# Shaping a nanobody against a TNase-like protein

The target is a TNase-like domain-containing protein. Its site spans helices, strands and loops, mixing hydrophobic side chains with charged ones.

Target sequence: MYKYRVDVIKVIDGDTVDVDIDLGFGVWLKKERVRLYGIDTPESRTRDLEEKKFGLLAKDFLQEALMGDKYDEVLLQTHKDEKGKFGRILGEFIVVDNAGHPTFEVELNLNDMMIERKLAVAYYGQSKDDIEEGHLKNREYLYENGTVEFEIAES

Starting nanobody: EVQLVESGGGVVQPGGSLRLSCAASGFTGVLDVMYWYRQAAGIERELIASITSLRRTEYVDSVKGRFTISRDNSENTMYLQMNSLRAEDTGLYYCAALEILIYGSSRYWGQGTLVTVSS

Co-folded model of the target and the binder:
Amino acid sequence: MYKYRVDVIKVIDGDTVDVDIDLGFGVWLKKERVRLYGIDTPESRTRDLEEKKFGLLAKDFLQEALMGDKYDEVLLQTHKDEKGKFGRILGEFIVVDNAGHPTFEVELNLNDMMIERKLAVAYYGQSKDDIEEGHLKNREYLYENGTVEFEIAES
Amino acid sequence: EVQLVESGGGVVQPGGSLRLSCAASGFTGVLDVMYWYRQAAGIERELIASITSLRRTEYVDSVKGRFTISRDNSENTMYLQMNSLRAEDTGLYYCAALEILIYGSSRYWGQGTLVTVSS
């Protein structure tokens, strides 16, 4: 399991990101697609408007964390050194906050943070029904705590 | 509103120990990182230790091995166990926290608790 500095190119979905990976010594893996390991997020590209709302929320969180200016460094911790069937690297994104101190580095795991915020469901091979139940529970939580509001339909 | 309240400061002799507490309330999500800072008279506030919501810790070299940060998420309280205290550890000790939001982030500060190390 390896940890690499990356340049984030584009956030595709709440669980999919395109990056350039710094292997050191001036060598880069370019245009690599990474799937966030151990989580499942709602789809942001769906005709189900309710699901899409939560998928976009997860995507927005990830995009703000990876491409905003609030962290000093983005790292990728890879799982399995081989590309999967779909040509995607499995990994965890880690953002580094030095809190304005040059020798102090706080690492925050974005995959874990998304689960903690109910933007993702932990995925460890359980059934699709269990995963869907997790998403529905996350949805209820986000409505109840006011993070997401019901849309008012106008006639 | 988020509130951070420090306690446990006091006067102690060199070589002594103190345990500081920081009680957090009023947050709606997760306090992703909690910090201890200290400020001696006439000096800028310095970060000394941090702990994440998953209990990953980090320390500056000057306190490493002497201070231990810990966190009880069930009571929303962070602690700093300070051992082998030195005169240069004297100062105001502040609790701080980082809450990462979907859009942006918020940092919160406590009022500070005074630690005096003198013979």
């Amino acid at each position: 399991m390896y940890k690499y500095r990356v340049d984030v190119i584009k956030v595709i979905d709440g669980d999919t990101v395109d990056v350039d990976i710094d292997l050191g010594f001036g060598v880069w893996l370019k245009k690599e697609r990474v799937r966030l390991y151990g989580i499942d997020t709602p789809e942001s590209r769906t005709r189900d408007l309710e699901e899409k709302k939560f998928g976009l929320l997860a995507k927005d969180f990830l995009q703000e964390a990876l491409m905003g200016d609030k962290y000093d460094e983005v790292l990728l911790q890879t799982h399995k050194d081989e590309k999967g069937k779909f040509g995607r690297i499995l990994g965890e994104f880690i953002v580094v906050d030095n809190a304005g101190h040059p020798t102090f580095e706080v690492e925050l795991n974005l995959n874990d943070m998304m689960i903690e915020r109910k933007l993702a469901v932990a995925y460890y091979g359980q059934s699709k029904d269990d995963i869907e139940e997790g998403h529905l529970k996350n949805r209820e939580y986000l409505y109840e705590n006011g993070t997401v509001e019901f849309e008012i339909a106008e006639s | 509103e988020v509130q951070l309240v420090e306690s446990g400061g006091g006067v102690v002799q060199p070589g002594g120990s103190l345990r500081l507490s920081c009680a957090a309330s009023g947050f709606t999500g997760v306090l992703d990182v909690m910090y201890w800072y200290r400020q001696a008279a006439g000096i800028e506030r310095e970060l000394i230790a941090s702990i994440t919501s998953l209990r990953r810790t980090e320390y500056v070299d000057s306190v490493k091995g002497r201070f231990t940060i810990s966190r009880d998420n069930s009571e929303n309280t962070m602690y700093l166990q300070m051992n082998s205290l030195r005169a240069e550890d004297t100062g105001l000790y502040y609790c701080a926290a980082l809450e990462i939001l979907i859009y942006g982030s918020s940092r919160y500060w406590g009022q500070g608790t005074l630690v005096t190390v003198s013979s």

Numbering runs sequentially along each chain, without an antibody scheme. Residues belong to the binder unless marked as the target's. All structures and binding effects here are computed, so they are plausible estimates rather than measurements.

## CDR2 and its neighbours

Q: Tell me if mutating Glu58 to Tyr, Tyr59 to Ile and Gly104 to Gln compromises binding.

A: No, predicted binding is intact but no better, so we keep the starting design. Tyr58 lies against target Phe104 as glutamate does, while position 104 loses its backbone hydrogen bond to target Lys70.

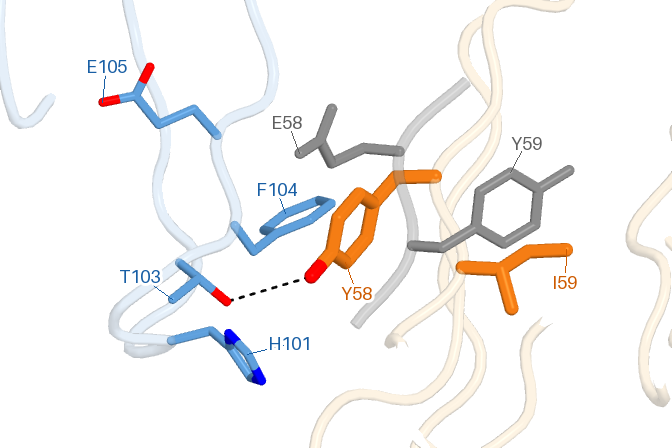
Glu58 to Tyr and Tyr59 to Ile near target Phe104, with old side chains gray, new ones orange and target residues blue. These views use one predicted model apiece and draw its polar contacts as dashes; a bond that most other predictions lack is treated as absent in the text.

Q: Does mutating Asp32 to Pro and Glu58 to Asn reduce affinity?

A: No, predicted affinity increases, making this the best design so far. Pro32 gives up a salt bridge to target Arg117 but removes a negative charge beside target Glu116. Asn58 still touches target Phe104. Shedding charge may suit this acidic surface, though neither mutation is tested alone.

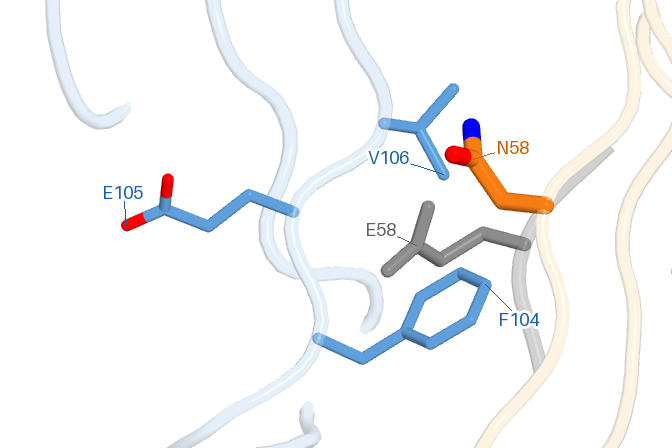
Glu58 to Asn beside target Phe104, Glu105 and Val106.

## CDR1 and CDR3 along the helices

Q: How do Gly29 to Phe, Val30 to Arg and Ile100 to Met compare with the best design so far?

A: The variant probably outperforms it, and all three carry forward. Where glycine only grazes target Tyr141, Phe29 nestles against target Arg117, Tyr141 and Leu142. Arg30 forms a salt bridge with target Glu116, which valine cannot, and Met100 meets target Phe61 and Met113. Added burial and charge pairing plausibly both contribute.

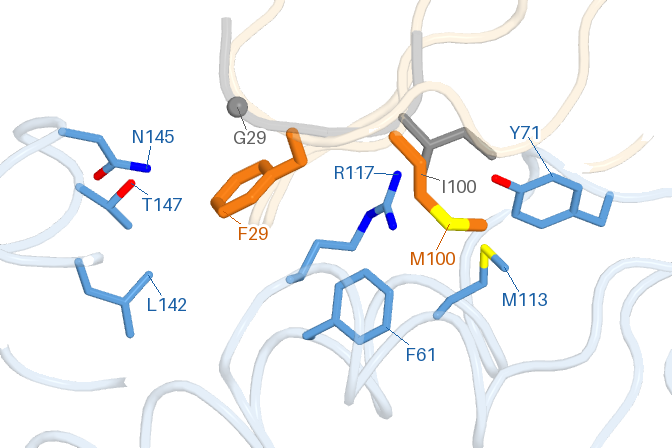
Ile100 to Met and Gly29 to Phe among target Phe61, Met113, Arg117 and Leu142.

Q: May I ask whether Thr28 to Gln, Pro32 to Asp and Ser105 to Trp are bad news for binding?

A: Yes, the prediction is bad news. Trp105 adds packing against target Lys70, Tyr71 and Met113, and Asp32 pairs with target Arg117. However, hydrogen bonds from position 28 to target Tyr141 and from Ser53 to target Glu116 disappear, perhaps outweighing those gains.

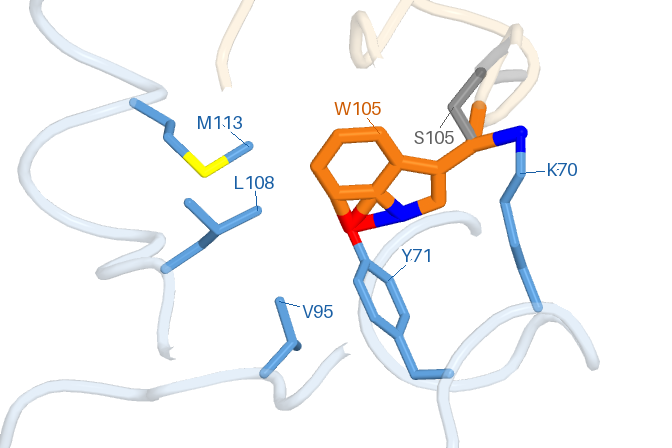
Ser105 to Trp near target Lys70, Tyr71 and Met113.

Q: Tell me if Arg30 to Val, Pro32 to Asp and Leu54 to Lys compromise binding.

A: No, modelled binding is about the same, and the variant is not kept. Arg30's salt bridge to target Glu116 goes, while Asp32 makes one with target Arg117, possibly compensating. Lys54 touches target Asp112 as leucine does. Proline at 32 therefore seems dispensable here.

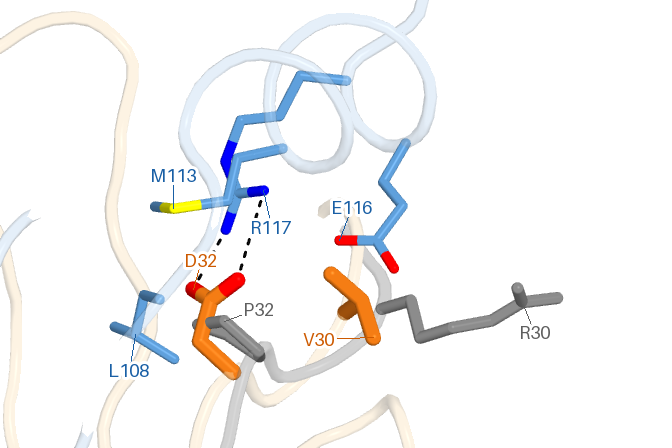
Pro32 to Asp and Arg30 to Val near target Glu116 and Arg117.

Q: Do Val33 to Met, Ser50 to Val, Ile102 to Trp and Ser105 to Asp reduce affinity?

A: Yes, predicted affinity falls sharply. The larger residues at 33, 50 and 102 all gain contacts, with Trp102 spreading over target Asp60, Phe61 and Thr147. Yet position 105 releases target Lys70, and Thr28 and Phe29 lose target Tyr141. The extra bulk may unseat the binder elsewhere.

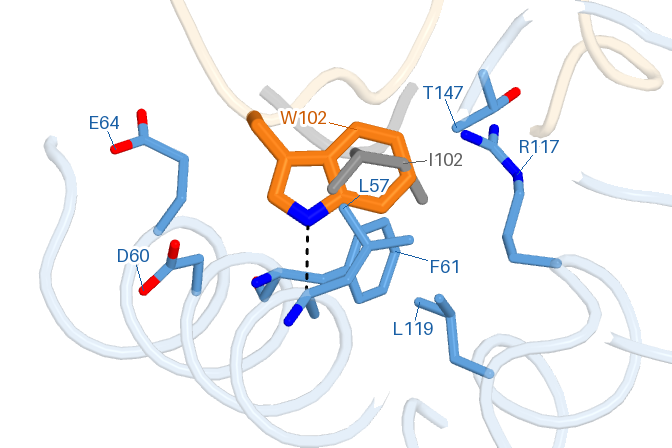
Ile102 to Trp among target Leu57, Asp60, Phe61 and Thr147.

## Around CDR1

Q: Evaluate Thr28 to Arg, Phe29 to Thr and Pro32 to Phe against the best design so far.

A: This variant probably underperforms it by a wide margin. It cannot be placed reliably on the target, so its contacts are unknown. Threonine may be too small to replace Phe29, and Phe32 may crowd target Met113.

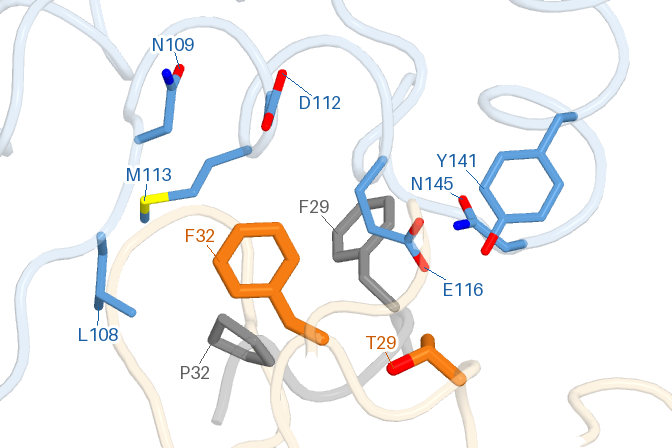
Pro32 to Phe and Phe29 to Thr, with target Met113 and Tyr141.

Q: Would Arg30 to Asn, Pro32 to Leu, Tyr35 to Lys and Tyr103 to Ala be bad news?

A: Yes, very bad news for predicted binding. The mutations remove tyrosines that hydrogen-bond to target Asp97 and Asp60, plus the arginine paired with target Glu116. No trustworthy arrangement emerges, so the cause stays uncertain.

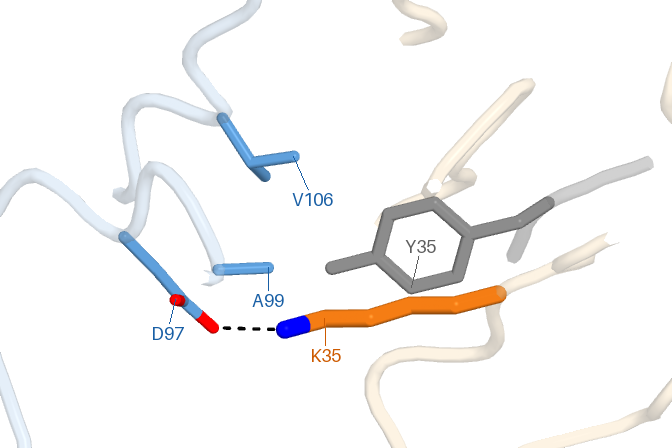
Tyr35 to Lys, with target Asp97, Ala99 and Val106.

Q: Tell me if Phe29 to Tyr, Leu101 to Lys and Tyr103 to Leu compromise binding.

A: Yes, computed binding is severely compromised. Tyr29 keeps target Arg117 but loses target Tyr141 and Leu142, suggesting that its hydroxyl fits poorly. Leu103 cannot make tyrosine's hydrogen bond to target Asp60, while position 101 stays peripheral.

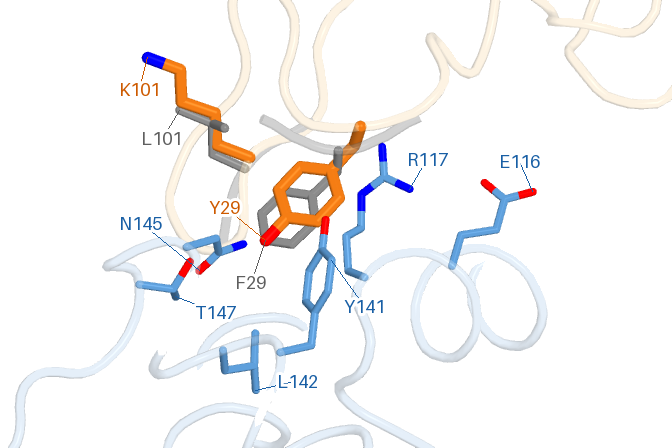
Phe29 to Tyr and Leu101 to Lys, with target Arg117, Tyr141 and Leu142.

Q: Do Thr28 to Phe and Phe29 to Gln reduce affinity?

A: Yes, predicted affinity decreases. Phe28 finds no lasting partner, and Gln29 hydrogen-bonds to target Arg117 but loses target Tyr141 and Leu142. A polar contact seems a poor substitute for the ring's packing.

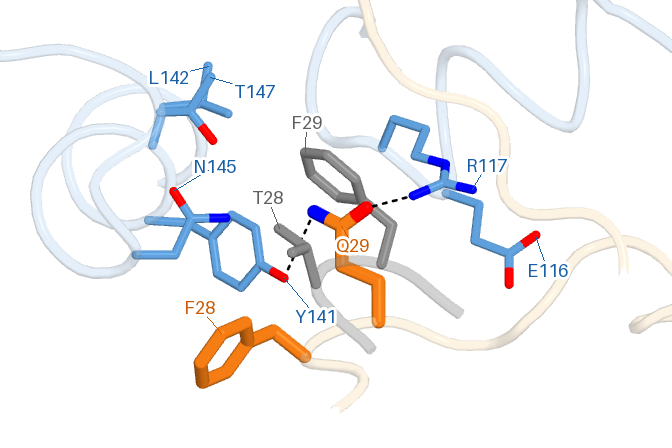
Phe29 to Gln and Thr28 to Phe near target Arg117, Tyr141 and Leu142.

## Around target Glu116 and Arg117

Q: How do Ser53 to Gly and Met100 to Ile compare with the best design so far?

A: The variant probably underperforms it. Ile100 keeps methionine's contacts with target Phe61, Met113 and Arg117, whereas Gly53 loses the hydrogen bond to target Glu116. That loss is the likelier explanation.

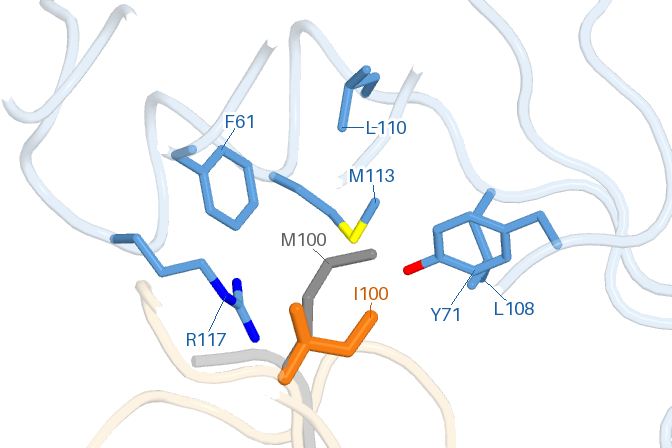
Met100 to Ile among target Phe61, Met113 and Arg117.

Q: May I ask whether Phe29 to Leu, Pro32 to Asp and Asn58 to Glu are bad news?

A: Yes, binding is expected to be far weaker. Leu29 misses target Tyr141 and Leu142, and Thr28 and Arg30 lose their backbone hydrogen bonds to the target. Asp32 regains its salt bridge but sits near negative target Glu116. Since an earlier variant tolerates Asp32, the missing ring may matter more.

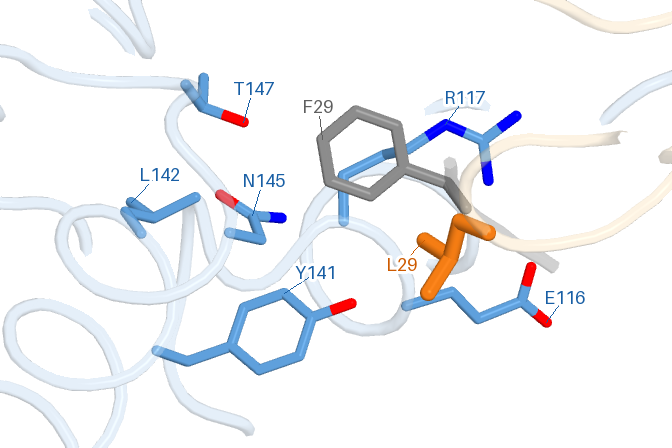
Phe29 to Leu near target Arg117, Tyr141 and Leu142.

## Along CDR3

Q: Tell me if Arg56 to Ser, Glu99 to Asp, Gly104 to Ile and Ser106 to Leu compromise binding.

A: They don't; they are predicted to strengthen it, giving a new best design so far. Asp99 forms a salt bridge with target Arg117 that the longer glutamate lacks. Ile104 only brushes target Glu64, and positions 56 and 106 stay unengaged. Elsewhere, Leu98 gains target Tyr71, so the benefit may be distributed.

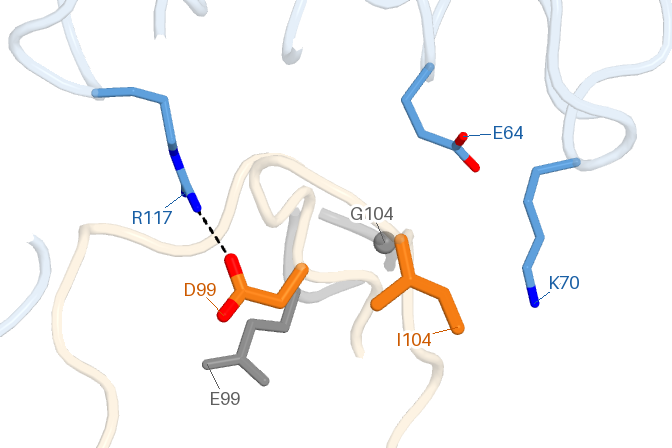
Glu99 to Asp and Gly104 to Ile, with target Glu64, Lys70 and Arg117.

Q: Do Val33 to Ala, Asp99 to Glu and Ile104 to Gly reduce affinity?

A: No, predicted affinity seems steady, and the variant is not kept. Position 99 loses its salt bridge, and Ala33 scarcely reaches target Val106 and Leu108, though Pro32 picks up the latter. The contacts do not readily explain this tie, which cautions against crediting Asp99 alone.

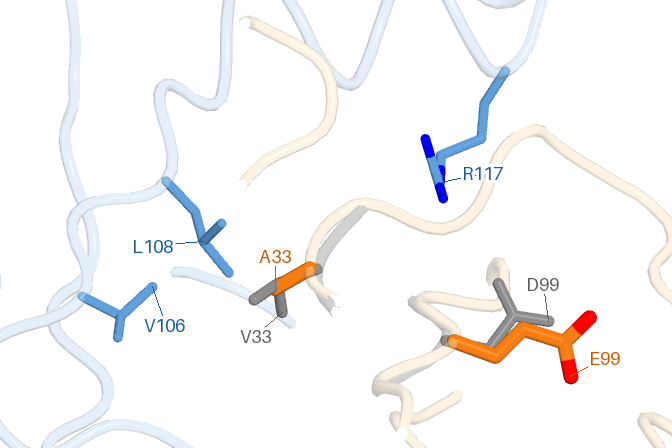
Val33 to Ala and Asp99 to Glu, with target Val106, Leu108 and Arg117.

Q: Evaluate Asp99 to Trp and Arg107 to Lys against the best design so far.

A: This variant probably underperforms it badly, and no dependable complex emerges. The original residues form salt bridges with target Arg117 and Asp97, respectively. Bulky tryptophan and shorter lysine might disrupt both.

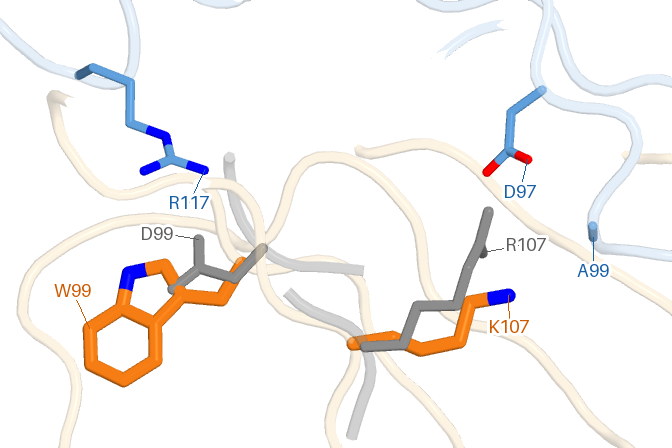
Arg107 to Lys and Asp99 to Trp, with target Asp97, Ala99 and Arg117.

## The whole interface

The best design overall carries Phe29, Arg30, Pro32, Ser56, Asn58, Asp99, Met100, Ile104 and Leu106, and is predicted to bind far better than the start.

Final sequence: EVQLVESGGGVVQPGGSLRLSCAASGFTFRLPVMYWYRQAAGIERELIASITSLRSTNYVDSVKGRFTISRDNSENTMYLQMNSLRAEDTGLYYCAALDMLIYISLRYWGQGTLVTVSS

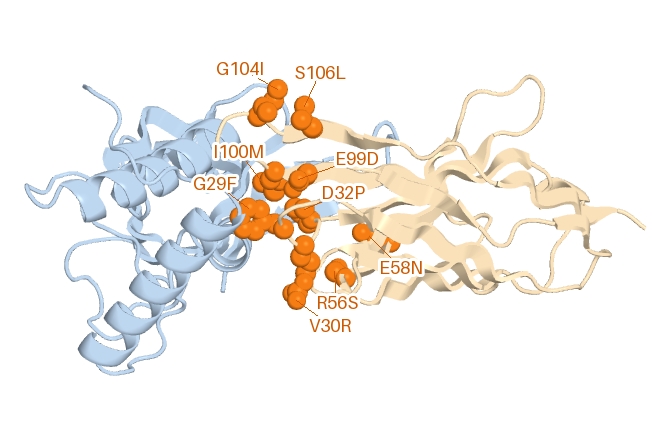
The final complex, with the target pale blue, the binder pale orange and mutated side chains as orange spheres.

The predictions favor phenylalanine at 29, against target Arg117, Tyr141 and Leu142; every variant replacing it fares worse, although each carries other mutations. They also favor a hydrophobic residue at 100 beside target Phe61 and Met113, and polar partners for the target's acids: Ser53 for Glu116, Tyr103 for Asp60, and Tyr35 and Arg107 for Asp97.

Positions 30, 54 and 104 appear more forgiving, and either acid can serve at 99. The predictions argue against combinations that put bulky residues at 32 or 99, or that gain packing at the expense of existing hydrogen bonds.